# A nanobody against a polymerase beta nucleotidyltransferase domain

The target was the polymerase beta nucleotidyltransferase domain-containing protein from Carboxydocella.

Target sequence: MSKESIYSLEDIKNKLEPIFRKFGLKRAAVFGSYARKEASMSSDVDLLVLLDDTFELEKYLKFEAAVKRALKKNVDILEYRCINPVMRDDILKEAIEIYGNKRQENTPGNS

Starting nanobody, numbered sequentially along the chain: QVQLVESGGGLVQTGGSLRLSCAASGRTEYIYAMGWFRQAPGKEREFVSSIRWNDGSTFYANSVKGRFTISRDNAKNTVYLQMNSLKAEDTAVYYCAALRSRFLRPTTEESYAYWGQGTQVTVSS

Modelled complex:
């Protein structure tokens, strides 16, 4: 019987995947202590996201709230496009993808 | 959590120059932009300048354009405000601030979640 305080990456993936689909995310990954397998009971979840063009402040706040509610933990969200260039390689090297939205616009006859 | 520490304030004559610094520490990977606000005695705090962390794009209040330059050193988690051609009306406490979200306006005080304690700039004749 697992405690809710320290999730596995699979737990995080399963809990958040419906939310990623609902909000139309393109990609998501975990970084930080959870990705390094160093999380403690007090660790926040560090989430890296690729948002589409439909996001604005209201949608973002609803998304953030939904994610925090689903995990019952503090979740810090960083966008791929907002990564400080000095930290980019380190963050991306440790990041573990948990969601990849491969949906493309309709491309009939393209090949 | 992010902590911000300003430095570089002081007394300078009209026409002079000062360079302010603001060092950020803590969870700095979550900073999207940093900026400067100022408050003169008896006045509301007002926007001075800001810079986005990722691409270096800059914003300035009309009253300081051409005289002040904001820059960043991402490796040191520090922003700088070079203030040239200083005027008496630039006298104020200057506050560093940090913003977490690209969805918030970098020129608006309410967008900023973290604040330094401020540094005094005094411009005298």
């Amino acid at each position: 019987m697992s405690k809710e305080s320290i999730y596995s990456l699979e737990d995080i993936k399963n809990k958040l995947e419906p939310i990623f689909r609902k909000f139309g995310l393109k990609r998501a990954a975990v970084f930080g202590s959870y990705a390094r397998k160093e999380a403690s009971m007090s660790s926040d979840v560090d989430l890296l996201v690729l948002l589409d063009d439909t996001f604005e402040l209201e949608k973002y706040l609803k998304f953030e709230a939904a994610v925090k509610r689903a995990l019952k933990k503090n979740v810090d969200i960083l966008e791929y496009r907002c990564i400080n260039p000095v930290m980019r390689d380190d963050i991306l090297k440790e990041a573990i993808e948990i969601y990849g939205n491969k949906r493309q616009e309709n491309t009939p006859g393209n090949s | 959590q992010v902590q911000l520490v300003e430095s570089g304030g002081g007394l300078v004559q009209t026409g002079g120059s000062l360079r302010l610094s603001c060092a950020a520490s803590g969870r700095t990977e979550y900073i999207y932009a940093m900026g400067w606000f100022r408050q003169a005695p008896g006045k509301e705090r007002e926007f001075v300048s800001s810079i986005r962390w990722n691409d270096g794009s800059t914003f300035y209040a009309n009253s300081v354009k051409g005289r002040f330059t904001i820059s960043r050193d991402n490796a040191k988690n520090t922003v700088y405000l070079q203030m040239n051609s200083l005027k008496a009306e630039d006298t104020a406490v200057y506050y560093c601030a940090a913003l977490r979200s690209r969805f918030l306006r970098p020129t608006t005080e309410e967008s900023y979640a973290y604040w330094g304690q401020g540094t005094q700039v005094t411009v005298s004749s």

Every structure and outcome here was computed, by predicting the complex and assessing its interface, and none was measured.

## The CDR1 and CDR3 loops

The first round made the replacement Glu29Tyr in the binder's CDR1, where the glutamate had only grazed the target's Leu78, Met87 and Ile91. Computationally, this binder bound less favorably than the starting design. The tyrosine settled against target Phe31, Met87 and Ile91, and binder Arg27 gained a salt bridge to target Asp76. Those contacts did not explain the loss, and the starting sequence remained the working design.

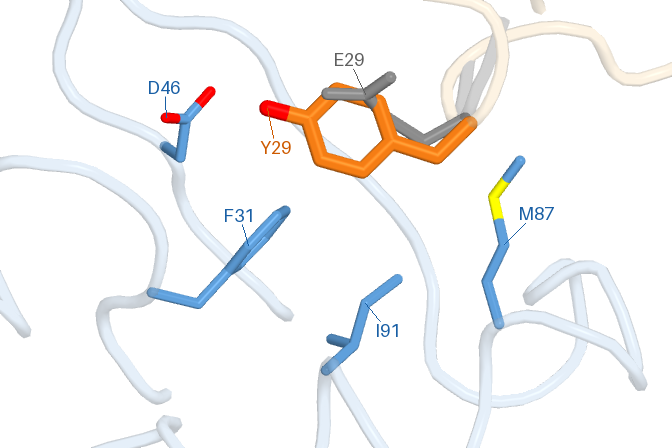
Glu29Tyr, with the old side chain in gray, the new one in orange, and target Phe31, Asp46, Met87 and Ile91 in blue. Only one of the repeated predictions is pictured each time, with dashes for its possible hydrogen bonds; the discussion ignores those that don't recur across predictions.

Next came Arg102His in CDR3. The arginine had lain along target Glu79, Arg81 and Cys82, forming a salt bridge with Glu79 despite the like charge of Arg81 nearby. The replacement seemed to hurt predicted binding and was dropped. Histidine hydrogen-bonded to Glu79 and Arg81, but the salt bridge was gone, which suggested that the charge pairing was worth more than relief from the repulsion.

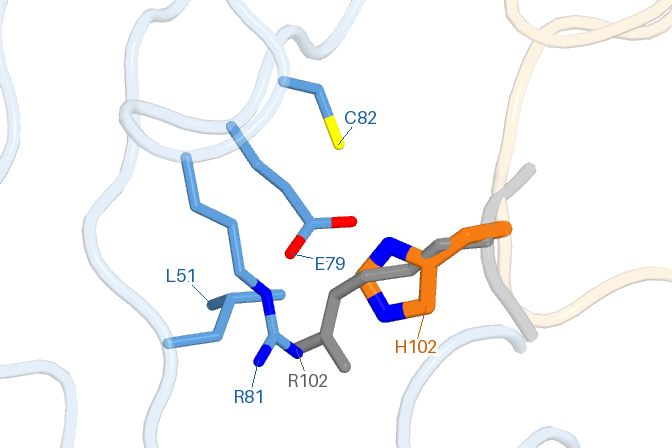
Arg102His beside target Glu79, Arg81 and Cys82.

Two positions along, Leu104Tyr changed a residue that rested against Leu57 on a target helix. Predicted binding went up, and this became the working design. Tyrosine kept the same partner, so no new contact accounted for the gain, though its broad ring may have covered the leucine better.

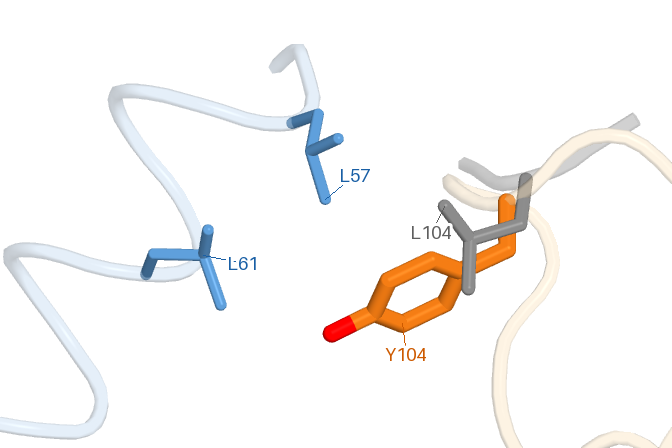
Leu104Tyr with target Leu57 and Leu61.

Round four combined Tyr30His, Tyr32Phe, Ser101Asp and Phe103Trp. Binder Tyr30 had lain against target Phe31 and the strand residues Asp76, Ile77 and Leu78, with a hydrogen bond to Asp46. Binder Tyr32 met target Cys82, and Ser101 brushed target Tyr60. Binder Phe103 nestled among target Leu51, Phe55, Glu56, Leu57, Tyr60 and Glu79.

Compared with the working design, the variant showed a large loss of predicted affinity and was set aside. It could not be placed reliably on the target. Two broad contact sites had changed at once, and no single replacement could be blamed.

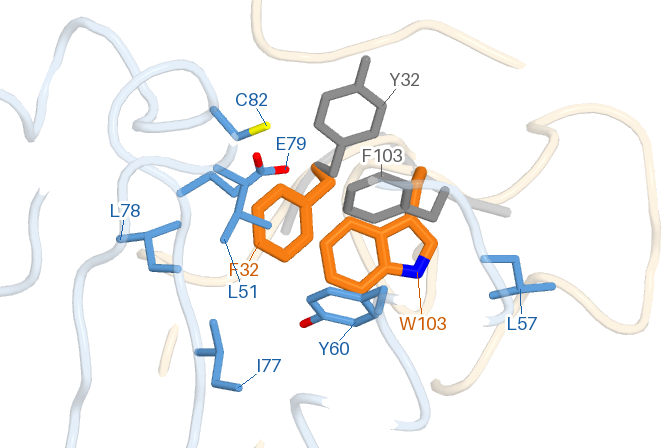
Phe103Trp and Tyr32Phe, laid onto the earlier design's pose, with target residues including Leu57, Tyr60 and Cys82.

## CDR2 and the CDR3 loop

In CDR2, Asn54Phe replaced a residue that, in this working design, only skimmed target Arg81 and Pro85. The modelled binder bound comparably to the working design, which stayed in place. The ring skimmed the same residues, while binder Arg102 lost its packing against Arg81. The added bulk apparently found little to grip.

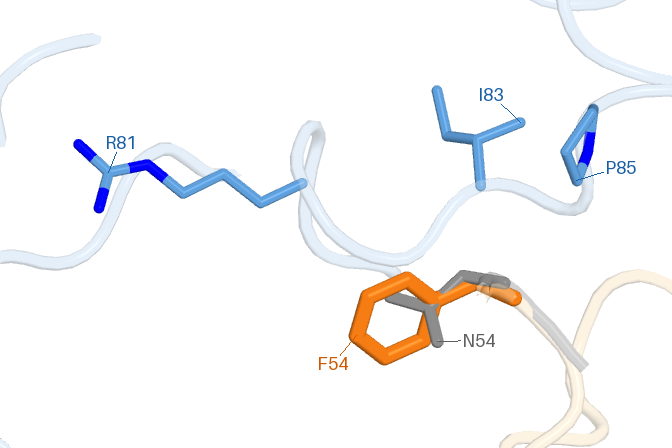
Asn54Phe near target Arg81, Ile83 and Pro85.

Pro106Val altered a CDR3 residue with no consistent contact with the target. It looked neutral for predicted binding and was not kept. Valine made no lasting contact either, so the loop probably did not depend on the proline's rigidity.

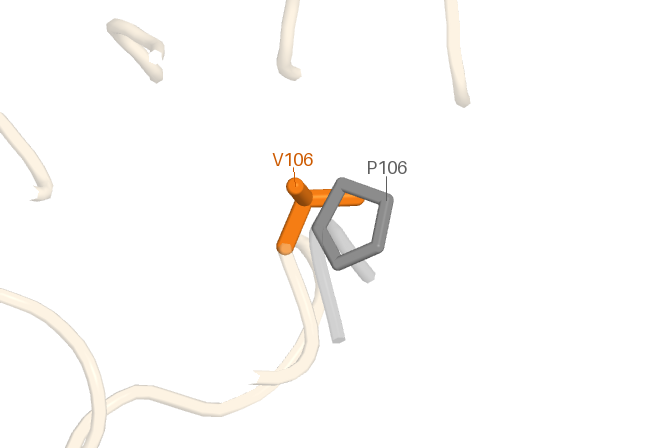
Pro106Val, with no target residue close enough to be drawn.

Then Phe103Leu changed the ring that sat in the largely hydrophobic patch around target Phe55, Leu57 and Tyr60. Predicted binding stayed put, as did the working design. Leucine retained contact only with target Glu56 and Tyr60. Evidently a smaller nonpolar side chain could serve here without reaching everything the ring had reached.

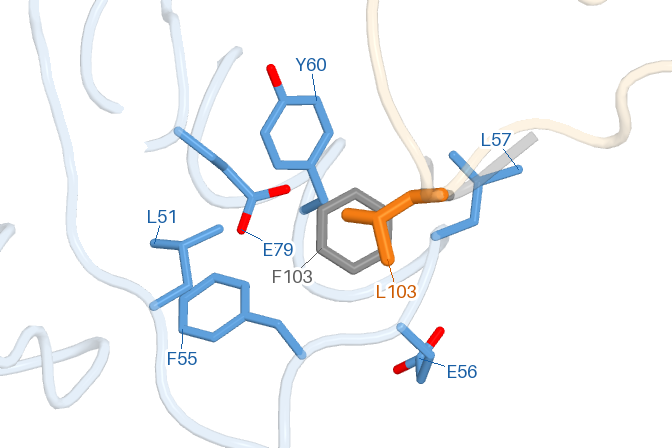
Phe103Leu among target Leu51, Phe55, Glu56, Leu57, Tyr60 and Glu79.

## The target's strands and the neighboring helix

Tyr30Gly removed the binder side chain that covered target Phe31 and Asp76 through Leu78 and hydrogen-bonded to Asp46. Against the working design, predicted affinity fell sharply, and the replacement was discarded. No dependable binding arrangement emerged. Glycine offers nothing to cover that surface and also loosens the backbone, and either effect could have contributed.

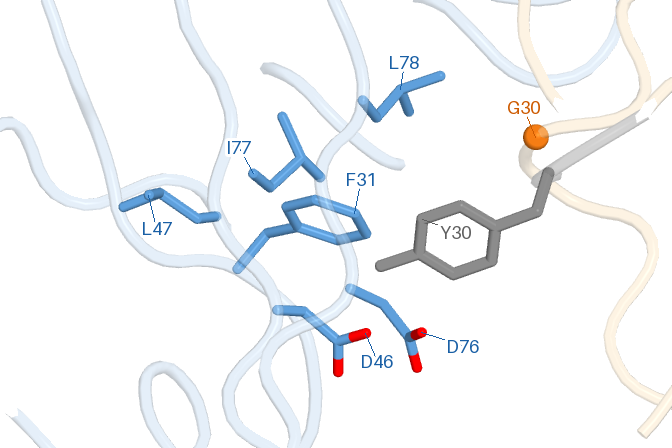
Tyr30Gly, laid onto the earlier design's pose, with target Phe31, Asp46, Asp76, Ile77 and Leu78.

Round nine rewrote CDR3 with Arg100Ile, Arg102Tyr, Phe103Asp and Tyr104Glu. The arginines had formed salt bridges with target Asp76 and Glu79, respectively, while the two rings had leaned on the patch around target Leu57. Computationally, this binder fared far worse than the working design and was abandoned. Its position on the target was uncertain. Removing both bridges while putting acids against a greasy surface was a plausible cause, though the effects could not be separated.

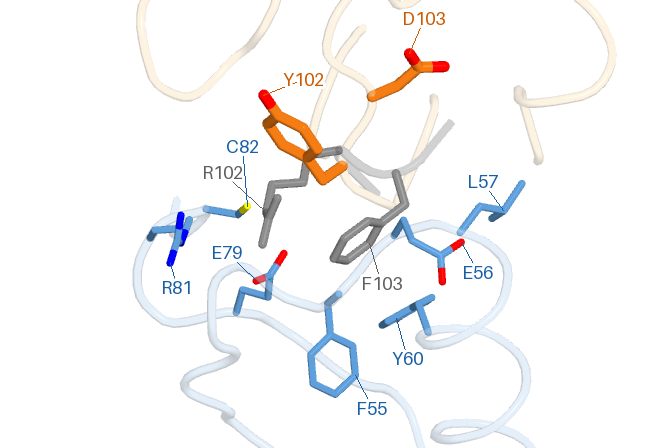
Arg102Tyr and Phe103Asp, laid onto the earlier design's pose, near target Leu57, Tyr60, Glu79 and Arg81.

Phe103Ser then changed only the ring nestled by target Phe55, Leu57 and Tyr60. It appeared to hurt predicted binding badly and went no further. The prediction gave no trustworthy complex. Since leucine had been tolerated, the likely requirement was nonpolar bulk, which a small, polar serine could not supply.

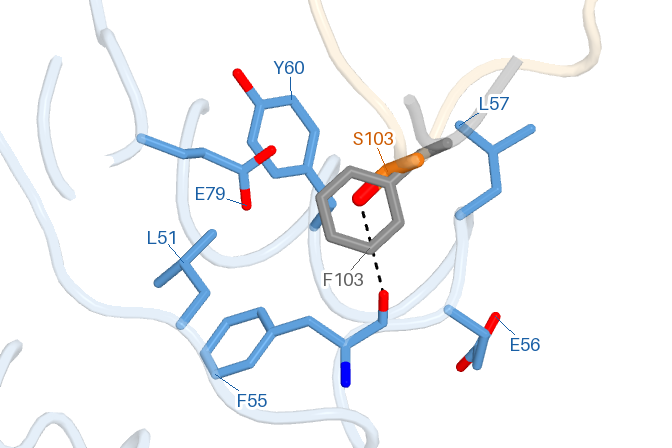
Phe103Ser with target Leu51, Phe55, Leu57 and Tyr60.

## The rim and center of the interface

The following round brought together Thr28Arg, Glu29Arg, Asn54Leu and Ser101Ala. Binder Glu29 had rested on target Met87. The others had made only glancing contacts: Thr28 with target Met87, Asn54 with target Arg81 and Pro85, and Ser101 with target Tyr60. Predicted binding went down steeply, and the working design stood. The variant could not be docked with confidence. The light contacts at stake did not explain this, though new arginines beside binder Arg27 may have crowded CDR1 with positive charge.

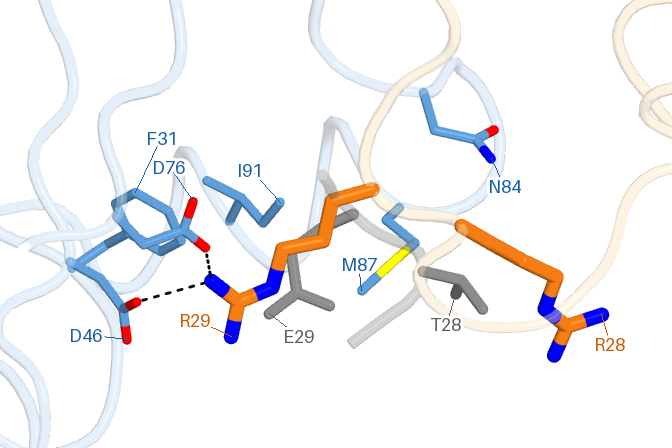
Glu29Arg and Thr28Arg near target Phe31, Asp46, Asp76 and Met87.

Glu29Phe, Arg100Ser, Arg102Phe and Phe103Arg came next. The old residues had supplied the contact with target Met87, the salt bridges to target Asp76 and Glu79, and the ring in the hydrophobic patch. Relative to the working design, this binder lost a great deal of predicted affinity and was dropped. It had no reliable placement. Losing the bridges and putting a charge into the patch could each have been costly, but neither was isolated here.

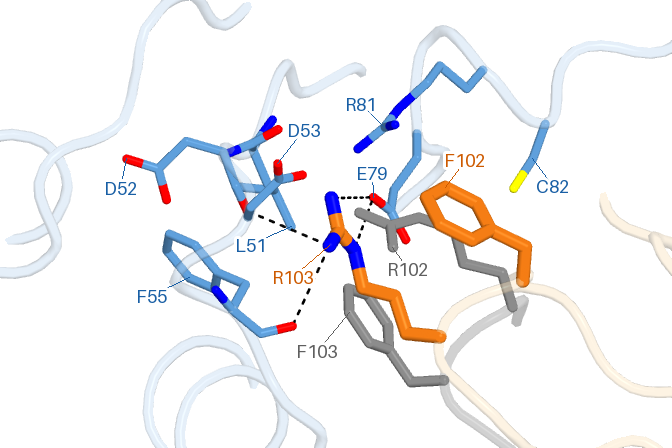
Phe103Arg and Arg102Phe with target residues including Leu51, Phe55, Glu79 and Arg81.

## CDR2 and the surrounding loops

Trp53Met replaced a large CDR2 ring that had only brushed target Asn84 and Pro85. In the computation, this binder bound more favorably than the working design and took its place. Methionine touched those residues just as lightly, but the binder's framework residue Asn74 now packed against Asn84, and binder Glu29 lost its contact with target Met87. The slimmer, flexible side chain may have let this edge settle closer.

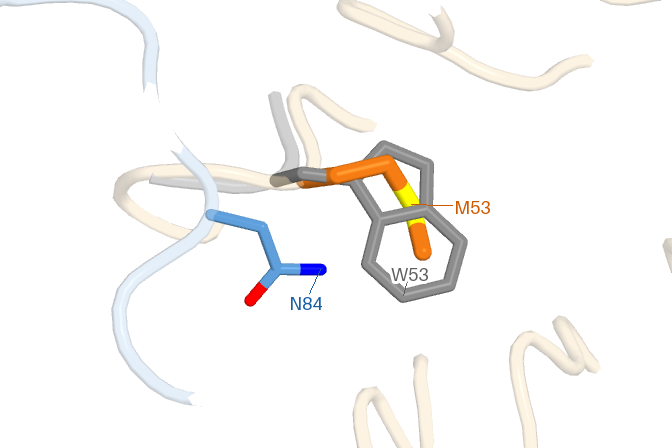
Trp53Met beside target Asn84.

Round fourteen combined Tyr30Asp, Asn54Thr, Phe103Ile and Tyr104Asp. Binder Tyr30 had covered the target's strand surface, hydrogen-bonding to Asp46 and the backbone of Asp76. Binder Asn54 had hydrogen-bonded to the backbone of target Arg81, and the rings at 103 and 104 had met the patch around target Leu57. The set seemed very harmful to predicted binding and was not kept. No credible complex formed in the model. An aspartate facing target Asp46 and Asp76 was one suspect among several.

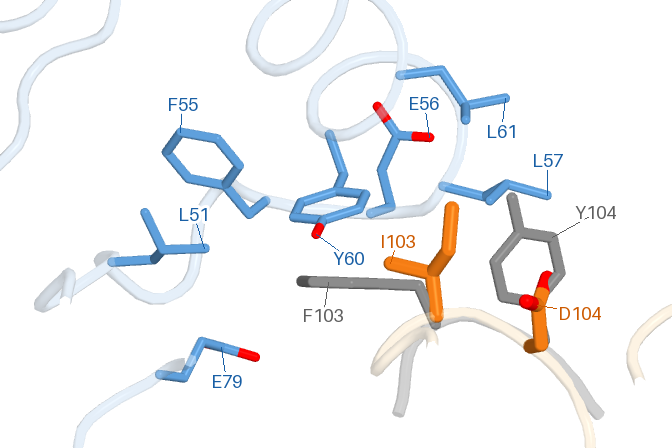
Phe103Ile and Tyr104Asp, laid onto the earlier design's pose, with target Phe55, Leu57, Tyr60 and Leu61.

Another combination followed: Asn54Phe, Phe103Met, Thr108Ala and Glu109Pro. Binder Asn54 had held its hydrogen bond to the backbone of target Arg81, and Phe103 had filled the hydrophobic patch. Thr108 and Glu109, in CDR3, had no persistent target contacts. Predicted binding rose, and the whole set entered the working design.

Binder Phe54 now lay against target Cys82, and Met103 against target Phe55, Glu56, Leu57 and Tyr60. Binder Ser101 gained packing with Tyr60, Arg102 lost its packing with target Arg81 and Cys82, and Ala108 and Pro109 stayed clear of the target. Methionine fit the apparent preference for nonpolar bulk, but no replacement could claim the gain alone, and Asn54Phe had been neutral in an earlier background.

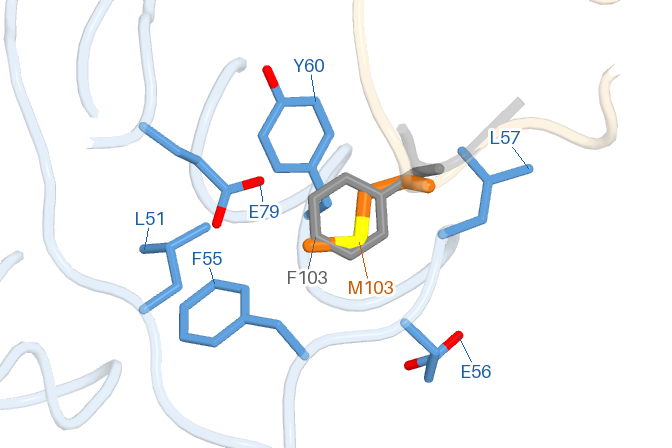
Phe103Met among target Phe55, Glu56, Leu57 and Tyr60.

## Around the target's Asp46 and Asp76

Arg100Lys changed the CDR3 residue that formed a salt bridge with target Asp76. In comparison with the working design, predicted affinity was essentially unchanged, and arginine stayed. Lysine made the same bridge, suggesting that either long, positive side chain would do.

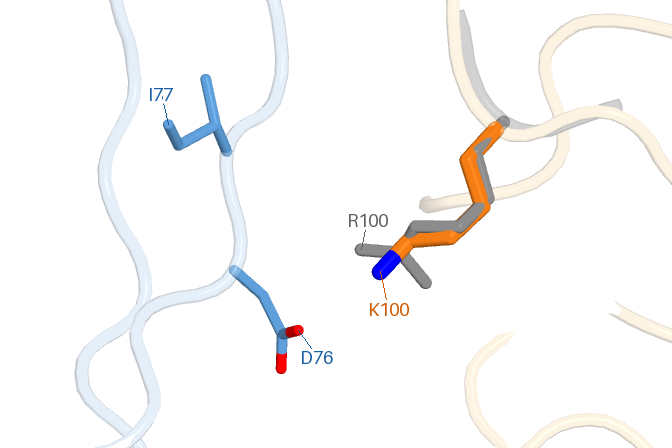
Arg100Lys with target Asp76 and Ile77.

Tyr30Ser replaced the CDR1 ring that spanned target Phe31, Asp76, Ile77 and Leu78 and hydrogen-bonded to Asp46. Computationally, this binder bound far less favorably than the working design and was discarded. Serine reached only Asp76. Binder Arg27 and Arg100 gained salt bridges to target Asp76 and Glu64, respectively, while binder Glu29 came near the like-charged target Asp46. The new bridges apparently could not make up for the lost ring.

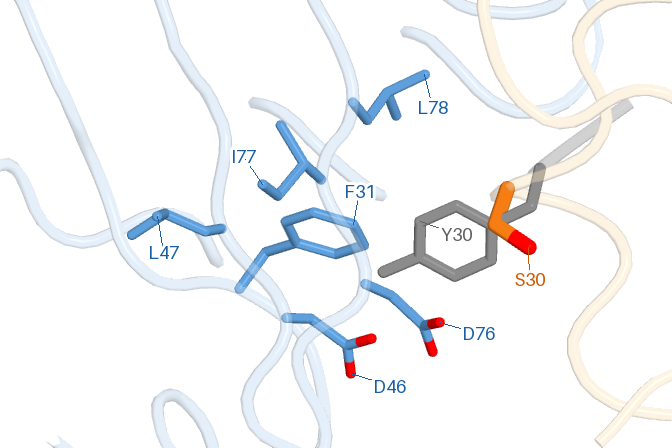
Tyr30Ser with target Phe31, Asp46, Asp76, Ile77 and Leu78.

Tyr30Phe removed just the hydroxyl from that ring, the group able to hydrogen-bond to target Asp46. It seemed neutral for predicted binding, so tyrosine remained. Phenylalanine covered the same surface and touched Asp46 as well. Binder Arg27 gained salt bridges to target Asp44 and Asp76, and binder Glu29 again approached Asp46. Alongside glycine and serine, this suggested that the ring mattered much more than the hydrogen bond.

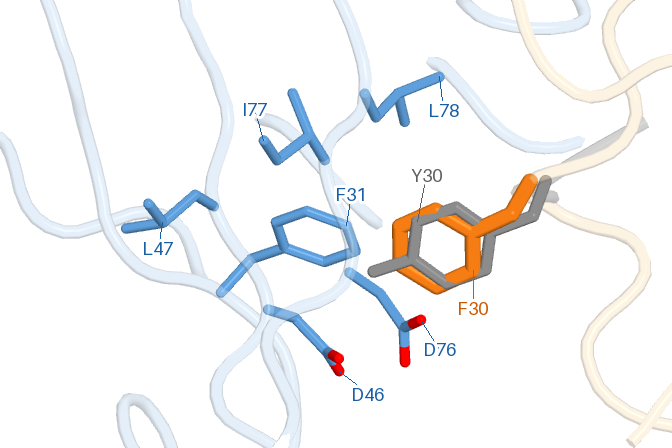
Tyr30Phe against target Phe31, Asp46, Asp76, Ile77 and Leu78.

## What the target wants from a binder

The best design carried Trp53Met, Asn54Phe, Phe103Met, Leu104Tyr, Thr108Ala and Glu109Pro. It was predicted to bind far better than the starting nanobody, with a confidently modelled interface.

Its sequence: QVQLVESGGGLVQTGGSLRLSCAASGRTEYIYAMGWFRQAPGKEREFVSSIRMFDGSTFYANSVKGRFTISRDNAKNTVYLQMNSLKAEDTAVYYCAALRSRMYRPTAPESYAYWGQGTQVTVSS

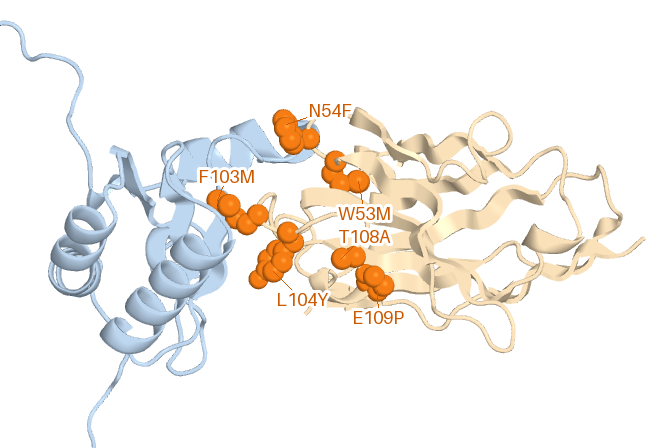
The whole final complex, with the target in pale blue, the binder in pale orange, and side chains that differ from the start as orange spheres.

The predictions favored two anchors on the binder. Position 30 needed an aromatic ring, tyrosine or phenylalanine, over target Phe31 and Asp76 through Leu78. Position 103 needed nonpolar bulk by target Glu56 and Tyr60, which phenylalanine, leucine and methionine each supplied. Beside it, tyrosine at 104 was preferred to leucine against target Leu57.

They also favored positive charges facing the target's acids: arginine or lysine at 100 for Asp76, and arginine over histidine at 102 for Glu79. Binder Arg27, paired with target Asp46, was never varied. At the rim, methionine at 53 did better than tryptophan, while positions 54 and 106 tolerated the single replacements tried.

The predictions argued against glycine or serine at 30, serine at 103 and tyrosine at 29. Combinations that put charges on the anchors or removed both CDR3 salt bridges also fared badly, and extra contacts alone did not guarantee better predicted binding.